The target is a DUF2383 domain-containing protein from Mycoplasmatota.

Target sequence: MAENKNALDELNKGCTIGIEAINSLMNKVNNHELKNTLEKLLKIYDKIEDKIHVQYNKYSGEEPHEIGSFEKVMTNYMSNMKTMMDHTDSKIVEVILQGINMGIIEGRKIINNKKIDKAVEKLLKEFIDDQEKIIEDLKKYL

Starting nanobody, numbered sequentially along the chain: EVQLVESGGGVVQPGGSLRLSCVASRINFNLYFMAWYRQTPGNQRDWLATISRNGRANYADSVKGRFTVSRDNAKNTVYLQMNSLRPEDTALYYCRDEPWGYWGQGTLVTVSS

Predicted starting complex, target first:
Amino acid sequence: MAENKNALDELNKGCTIGIEAINSLMNKVNNHELKNTLEKLLKIYDKIEDKIHVQYNKYSGEEPHEIGSFEKVMTNYMSNMKTMMDHTDSKIVEVILQGINMGIIEGRKIINNKKIDKAVEKLLKEFIDDQEKIIEDLKKYL
Amino acid sequence: EVQLVESGGGVVQPGGSLRLSCVASRINFNLYFMAWYRQTPGNQRDWLATISRNGRANYADSVKGRFTVSRDNAKNTVYLQMNSLRPEDTALYYCRDEPWGYWGQGTLVTVSS
């Protein structure tokens, strides 16, 4: 029972949520080096989305799945982010790191529990690795 | 929450053209990764095209060269330009918000003489 389209959809959700979070907060960021770091993260999400885009055709015959629990968690995250009152650089980074860690956790759950092709697994691992590296760059702005 | 509304369907002769639109409303965040599908009675929805937020497109072999997907992010709108239409393109056409799995209501395209 292959779950490749489901895994790609979840990864796409992670990337999309990351992009939206950064775009919602970017003009509130004061530190120029932090802006540069967040732009690097946007480029990482764009790169991963391009690779997802290439993969979708291969798995287009699999049924689209229904809305999952991950979407509910990330919708709550986005709602909280958009209503937050504190827009200091430190708080912005805190919120972005929360989203990054949620994405890493969900990516690992997919790798550990779903039957997916090696190409899809490799893409999830690339996503996780890129996210972990960016965490190190972001820590100093807390 | 996203509401998707397709429009632009209609009746057209073989070889004709139509342009479909999909307008999104009630968006908590920008539309990023959108797709077009179509469905004939008794069949599953067939994927046609996907467009990323920066405008990169991918197409099913059955429509490549005849259909073009595009987007206007300022209007939260995705388009499907359909050229050289054939009777087998007759279907109910849907847009889909791929990351979230939301569907529109569909717009009917009929290709007949």

All structures and binding outcomes here are computer predictions, not measurements.

## Candidate 1

The starting binder, our first incumbent, has no reliable modelled pose, so its CDR2 residue R53 has no assignable partners. Is there any binding benefit from R to S at position 53?

Result: None, it is a predicted liability. The pose remains uncertain, so contacts cannot explain the decline.

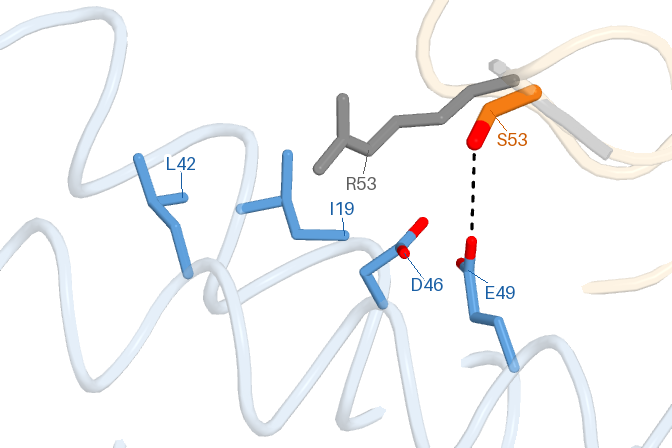
R to S at position 53 near target I19, L42, D46 and E49, with the old side chain gray, the new one orange and target residues blue. Each close-up shows one of several predicted models, with close polar atoms joined by dashes; the description keeps to bonds found in a majority of the models.

## Candidate 2

What happens to affinity with R to I at position 53 and R to H at position 96, in CDR3? Neither arginine has established contacts.

Result: Predicted affinity falls. The binder still docks unconvincingly, and neither mutation can be singled out.

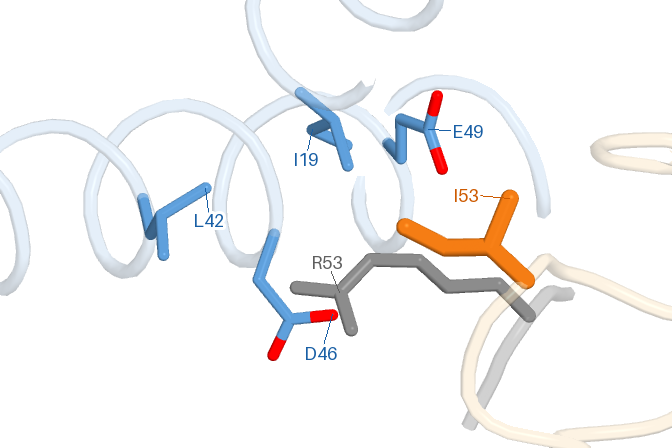
R to I at position 53, with target I19, L42, D46 and E49.

## Candidate 3

The binder's N28, in CDR1, also has no known partner. Does N to T at position 28 give better affinity than the incumbent has?

Result: Yes, better predicted affinity, and this becomes the incumbent. A pose emerges in which T28 grazes target K82. So light a contact explains little, and threonine may instead influence the loop's shape.

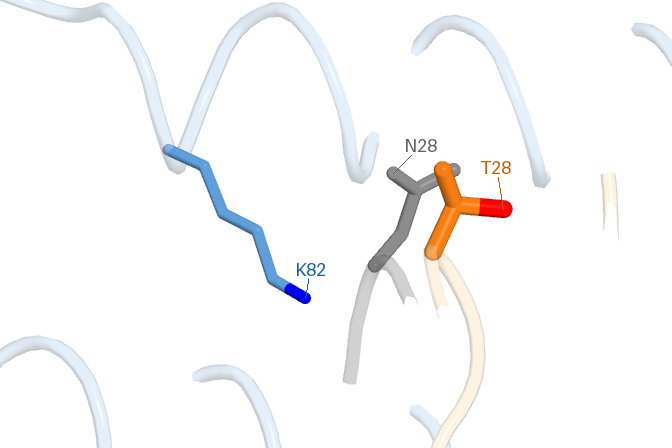
N to T at position 28, with target K82.

## Candidate 4

In CDR2, S52 brushes target H53 and Y59 brushes target N57. Is binding preserved with S to N at position 52 and Y to Q at position 59?

Result: Yes, essentially preserved in the model, and the incumbent stays. N52 lightly meets target E49, D50 and H53, while Q59 stays near N57. Binder T50 gains a hydrogen bond to target H53 as binder R96 loses one to H65, possibly an even trade.

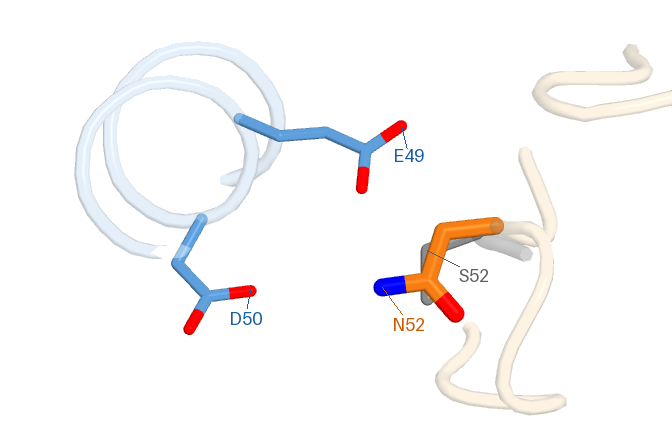
S to N at position 52, with target E49 and D50.

## Candidate 5

Y32 in CDR1 rests against target T16 and I19, and A57 in CDR2 grazes target H53. Say we introduce Y to H at position 32 and A to T at position 57. Gain, loss or no real change?

Result: No real predicted change, so the pair is set aside. H32 hydrogen-bonds to target E20, T57 finds no lasting partner, and binder R96 leaves target P64 and H65. The new bond may only offset what is lost.

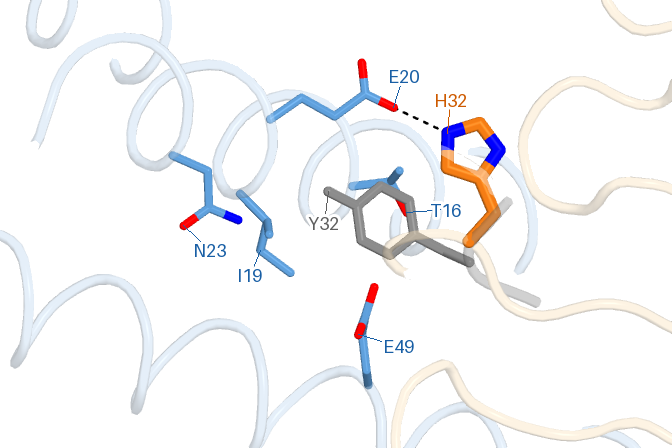
Y to H at position 32, with target T16, I19, E20, N23 and E49.

## Candidate 6

R56 in CDR2 forms a salt bridge with target D50. E98 in CDR3 forms one with target K5 but lies near the like-charged D9. Would R to L at position 56 with E to V at position 98 be a gain or a loss?

Result: A predicted gain, and both carry forward. L56 lies against target D50 and H53, its backbone hydrogen-bonding to H53, and V98 meets target Y56. Binder R96 also no longer sits close to the like-charged target K5. Nonpolar contact and reduced repulsion plausibly outweigh the lost salt bridges, though neither mutation is tested alone.

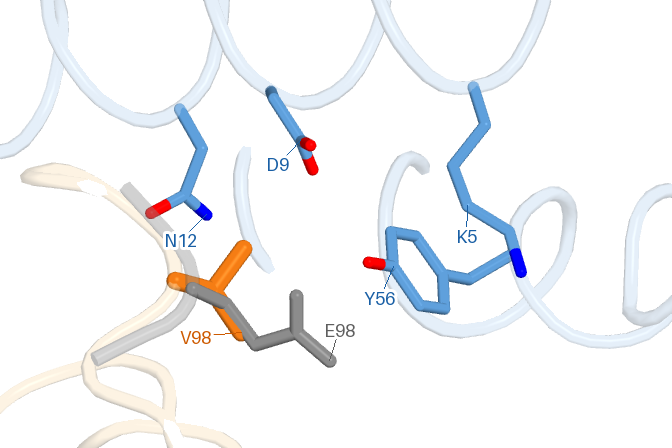
E to V at position 98, with target K5, D9, N12 and Y56.

## Candidate 7

In this incumbent, Y32 contacts target T16 and I19 and hydrogen-bonds to E20, while the A57 backbone bonds to target H53. Is there any benefit now from Y to H at position 32 and A to T at position 57?

Result: Yes, a large predicted benefit, making a new incumbent. H32 retains the T16 contact and T57 the backbone bond. Nearby, binder L31 settles against target I19 and E20, and binder T28 trades its bond to K82 for one to E20. The smaller ring may let CDR1 reseat, though T57 could contribute. The same pair was neutral before L56 and V98 arrived, so its value depends on the background.

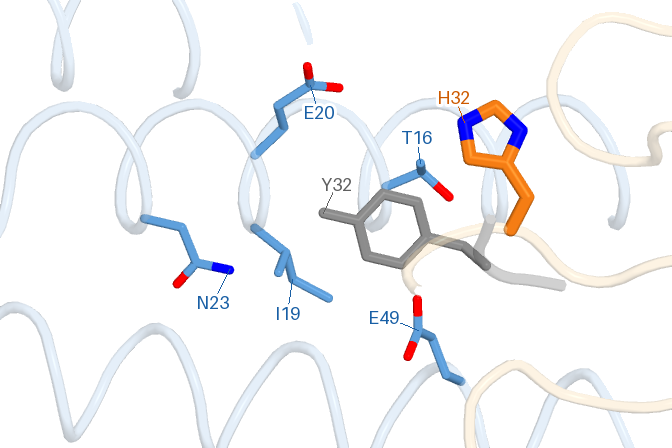
Y to H at position 32, with target T16, I19, E20, N23 and E49.

## Candidate 8

P99 in CDR3 sits against target K13 and T16. What happens to affinity with P to D at position 99?

Result: Predicted affinity falls sharply, and the incumbent stands. No dependable pose remains. Aspartate might seem suited to a nearby lysine, but it gives up the ring that probably both shapes the loop and fits this surface.

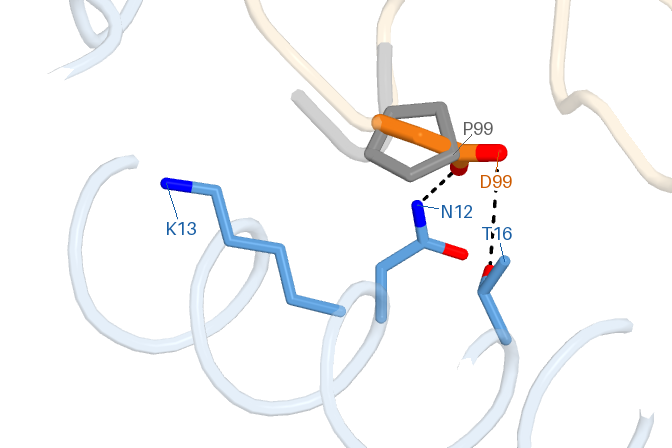
P to D at position 99, with target N12, K13 and T16.

## Candidate 9

The binder's R96 forms a salt bridge with target D9 and leans on P64, while V98 skims target D9, N12 and Y56. Does R to K at position 96 with V to S at position 98 improve on the incumbent?

Result: No, predicted affinity is far poorer. Both new residues only graze D9, and CDR1 loses contacts with target I19 and E20. Lysine keeps the charge but may lack arginine's reach and flat tip, while serine offers less nonpolar surface. Either could be responsible.

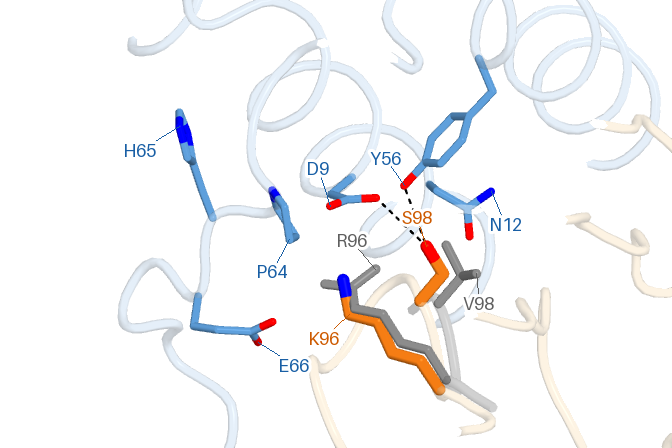
R to K at position 96 and V to S at position 98, with target D9, N12, Y56, P64 and H65.

## Candidate 10

Is binding preserved with P to L at position 99, where the binder's proline meets target K13 and T16?

Result: No, it is greatly reduced in the model. L99 touches the same two residues, yet binder L31 and T28 lose their hold on target I19 and E20. New contacts with target M78 and D50 do not compensate. Nonpolar character alone seems insufficient, which points to proline's shape and rigidity.

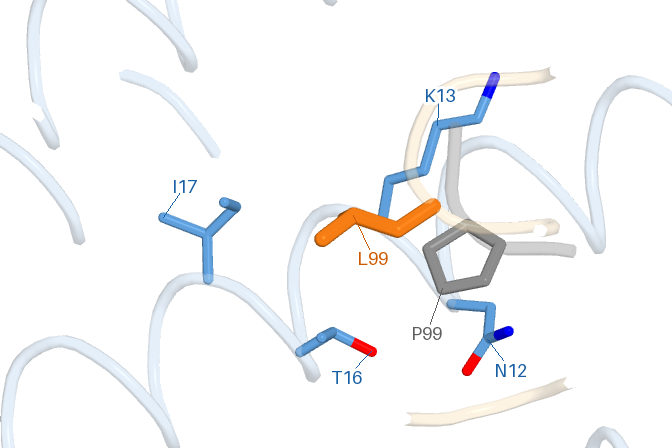
P to L at position 99, with target N12, K13, T16 and I17.

## Candidate 11

N58 in CDR2 hydrogen-bonds to the backbone of target H53 and touches target N57. Say we introduce N to L at position 58. Gain, loss or no real change?

Result: A predicted loss. L58 rests on H53, but its side chain cannot hydrogen-bond, and the neighboring binder T57 loses its backbone bond too. The amide probably helps align CDR2 with the helix.

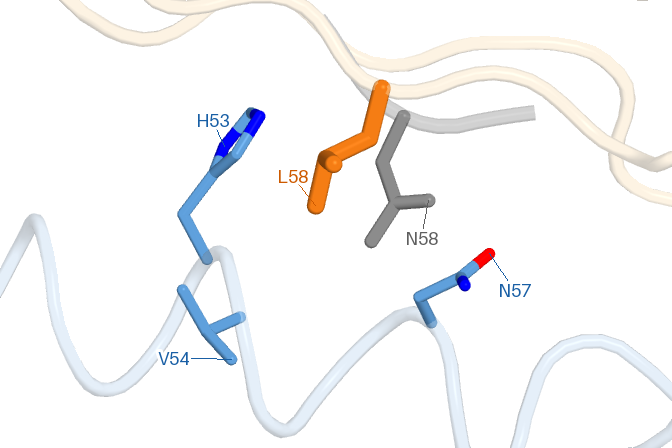
N to L at position 58, with target H53, V54 and N57.

## Candidate 12

The binder's R53 lies along target I19 and E49 and forms salt bridges with D46 and E49. Y102 in CDR3 covers target I67. Would R to Q at position 53 with Y to W at position 102 be a gain or a loss?

Result: A large predicted loss, with no trustworthy pose. Neutral glutamine cannot form the salt bridges, and tryptophan may be too bulky. Their effects cannot be separated, although every candidate replacing R53 has fared worse.

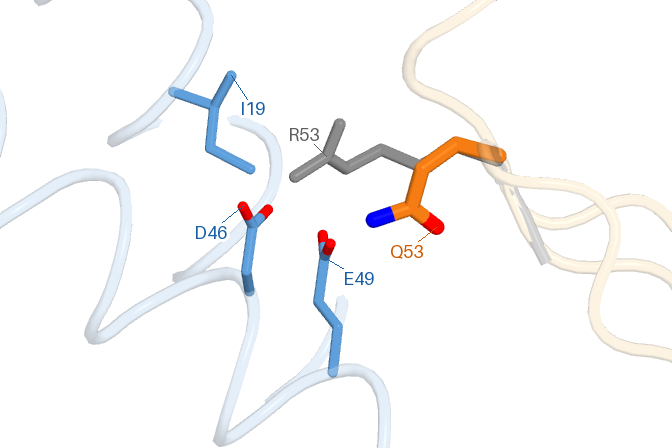
R to Q at position 53, with the variant laid onto the earlier design's pose beside target I19, D46 and E49.

## Candidate 13

Binder R96 engages target D9 and P64, and V98 lightly touches target D9, N12 and Y56. Is there any benefit from R to L at position 96 and V to Q at position 98?

Result: None, the pair is a predicted liability. L96 keeps the P64 contact, and Q98 hydrogen-bonds to D9 and meets Y56. However, the salt bridge disappears and CDR1 shifts, pulling L31 off target I19 and E20. The local gains apparently fail to cover those costs.

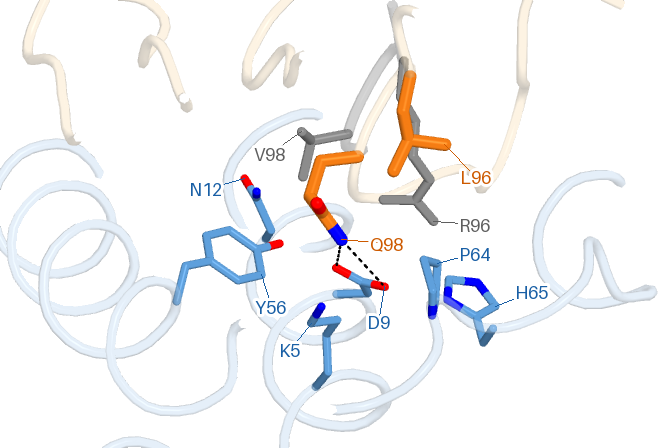
R to L at position 96 and V to Q at position 98, with target K5, D9, N12, Y56, P64 and H65.

## Candidate 14

Binder L56 rests on target H53, and P99 on target K13 and T16. What happens to affinity with L to Y at position 56 and P to S at position 99?

Result: Predicted affinity drops steeply. The new tyrosine only skims target D50 and H53. S99 hydrogen-bonds to target N12 and T16 but loses K13, and binder F33 leaves target E49. Losing proline could suffice, given its other replacements, so the tyrosine's share is unknown.

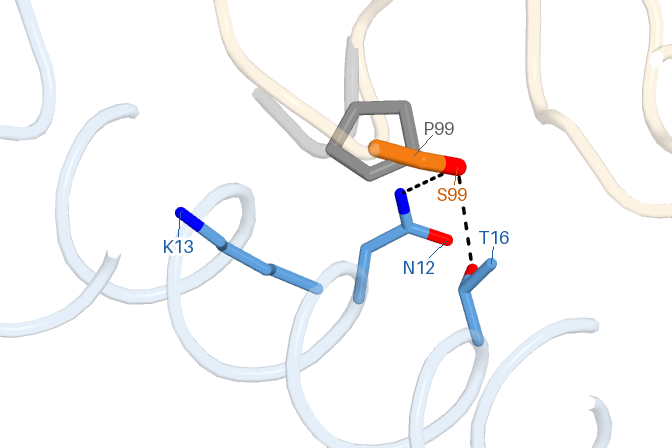
P to S at position 99, with target N12, K13 and T16.

## Candidate 15

Binder T57 and N58 both hydrogen-bond to target H53, and N58 also touches target N57. Does T to N at position 57 with N to D at position 58 improve on the incumbent?

Result: No, predicted affinity is much poorer. Both bonds vanish, leaving the new asparagine grazing H53 and D58 against target N57. Aspartate, like leucine, cannot donate a side-chain hydrogen bond to a backbone carbonyl, though position 57 may share the blame.

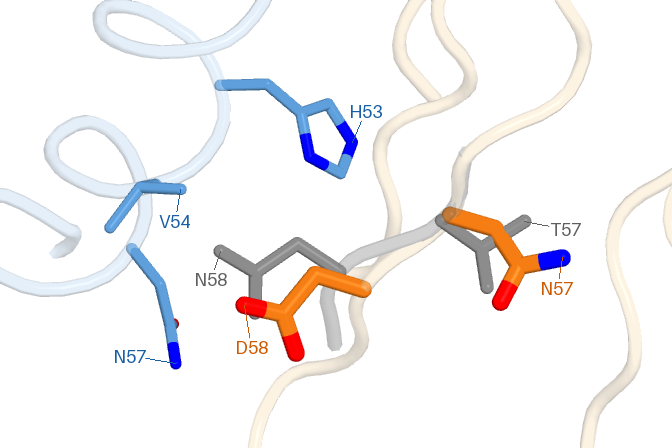
T to N at position 57 and N to D at position 58, with target H53, V54 and N57.

## Candidate 16

F33 in CDR1 nestles among target N12, E49 and Y56, while binder S52 brushes target H53. Is binding preserved with F to H at position 33 and S to T at position 52?

Result: No, predicted binding is severely reduced and the pose becomes unreliable. A smaller, more polar ring may fill this site poorly. Asparagine was tolerated at 52 in an earlier background, which casts suspicion on H33 without clearing threonine.

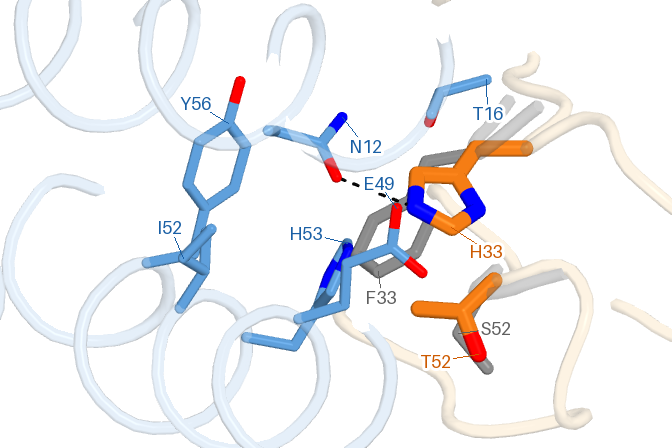
F to H at position 33 and S to T at position 52, with target N12, T16, E49, I52, H53 and Y56.

## Candidate 17

N30 in CDR1 makes no persistent target contact. Say we introduce N to R at position 30. Gain, loss or no real change?

Result: A large predicted gain, and this becomes the incumbent. R30 hydrogen-bonds to target N23. Binder L31 also reaches N23, H32 bonds to target E20 as T28 lets go, and framework W47 meets target Y56. Arginine's length probably supplies an anchor that asparagine could not.

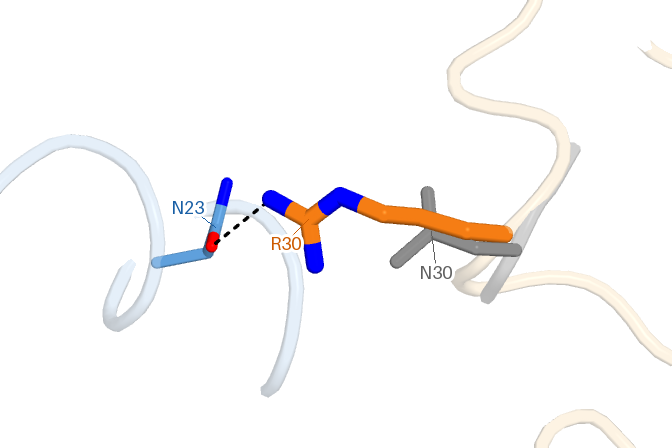
N to R at position 30, with target N23.

## Candidate 18

The binder's L31 lies across target I19, E20 and N23. Would L to I at position 31 be a gain or a loss?

Result: A large predicted loss, so leucine stays. I31 holds no stable contact, and the hydrogen bonds from binder R30 to target N23 and from binder Y59 and D61 to target N57 disappear. Branching closer to the backbone probably spoils the fit and shifts the binder.

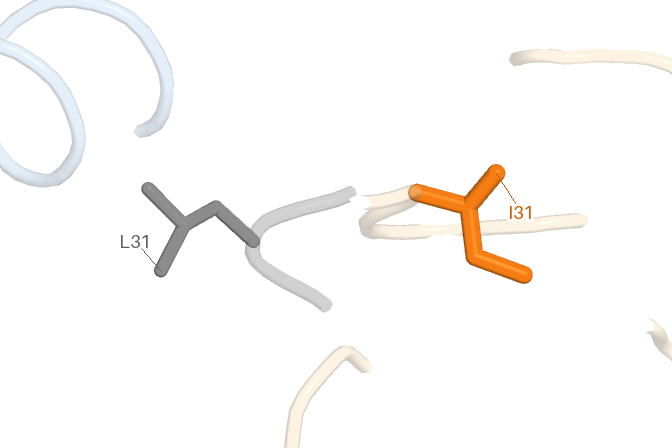
L to I at position 31, with the old binder laid onto the new pose and no target residue close enough to draw.

## What the predictions favor

The best design is candidate 17, with a confidently modelled interface and far better predicted binding than the start. It carries T28, R30, H32, L56, T57 and V98.

Final sequence: EVQLVESGGGVVQPGGSLRLSCVASRITFRLHFMAWYRQTPGNQRDWLATISRNGLTNYADSVKGRFTVSRDNAKNTVYLQMNSLRPEDTALYYCRDVPWGYWGQGTLVTVSS

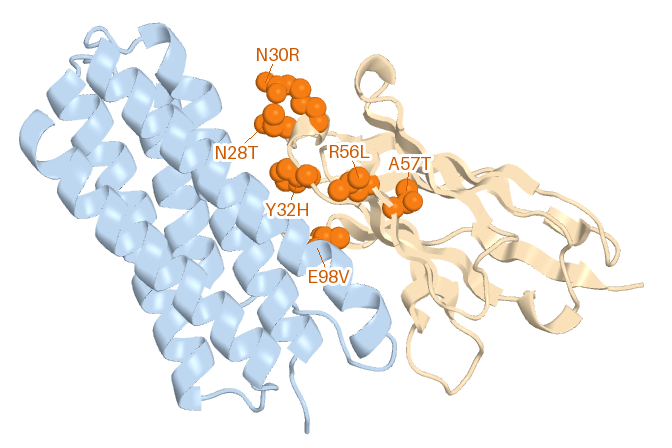
The final complex, with the target pale blue, the binder pale orange and side chains that differ from the start as orange spheres.

Along the target's T16 to N23 stretch, the predictions favor a long hydrogen-bond donor at binder position 30, leucine at 31 and histidine at 32, the last judged only alongside T57. Phenylalanine at 33 fits among target N12, E49, H53 and Y56.

The target's acidic D46 and E49 suit arginine at binder position 53. Target H53 suits leucine at 56, backbone hydrogen bonds from 56 and 57, and a donor amide at 58.

In CDR3, the predictions favor proline at 99 against target N12, K13 and T16, along with arginine at 96 and valine at 98 beside target P64 and H65. Binder aromatics complete the surface: W100 on target K13, T16 and I17, Y102 on I67, Y37 and W103 on P64, and W47 on Y56, N57 and S60.

The models argue against replacing P99, removing the charge at 53 or the donor at 58, and assuming that similar side chains are interchangeable, since even isoleucine for leucine at 31 carries a heavy predicted cost.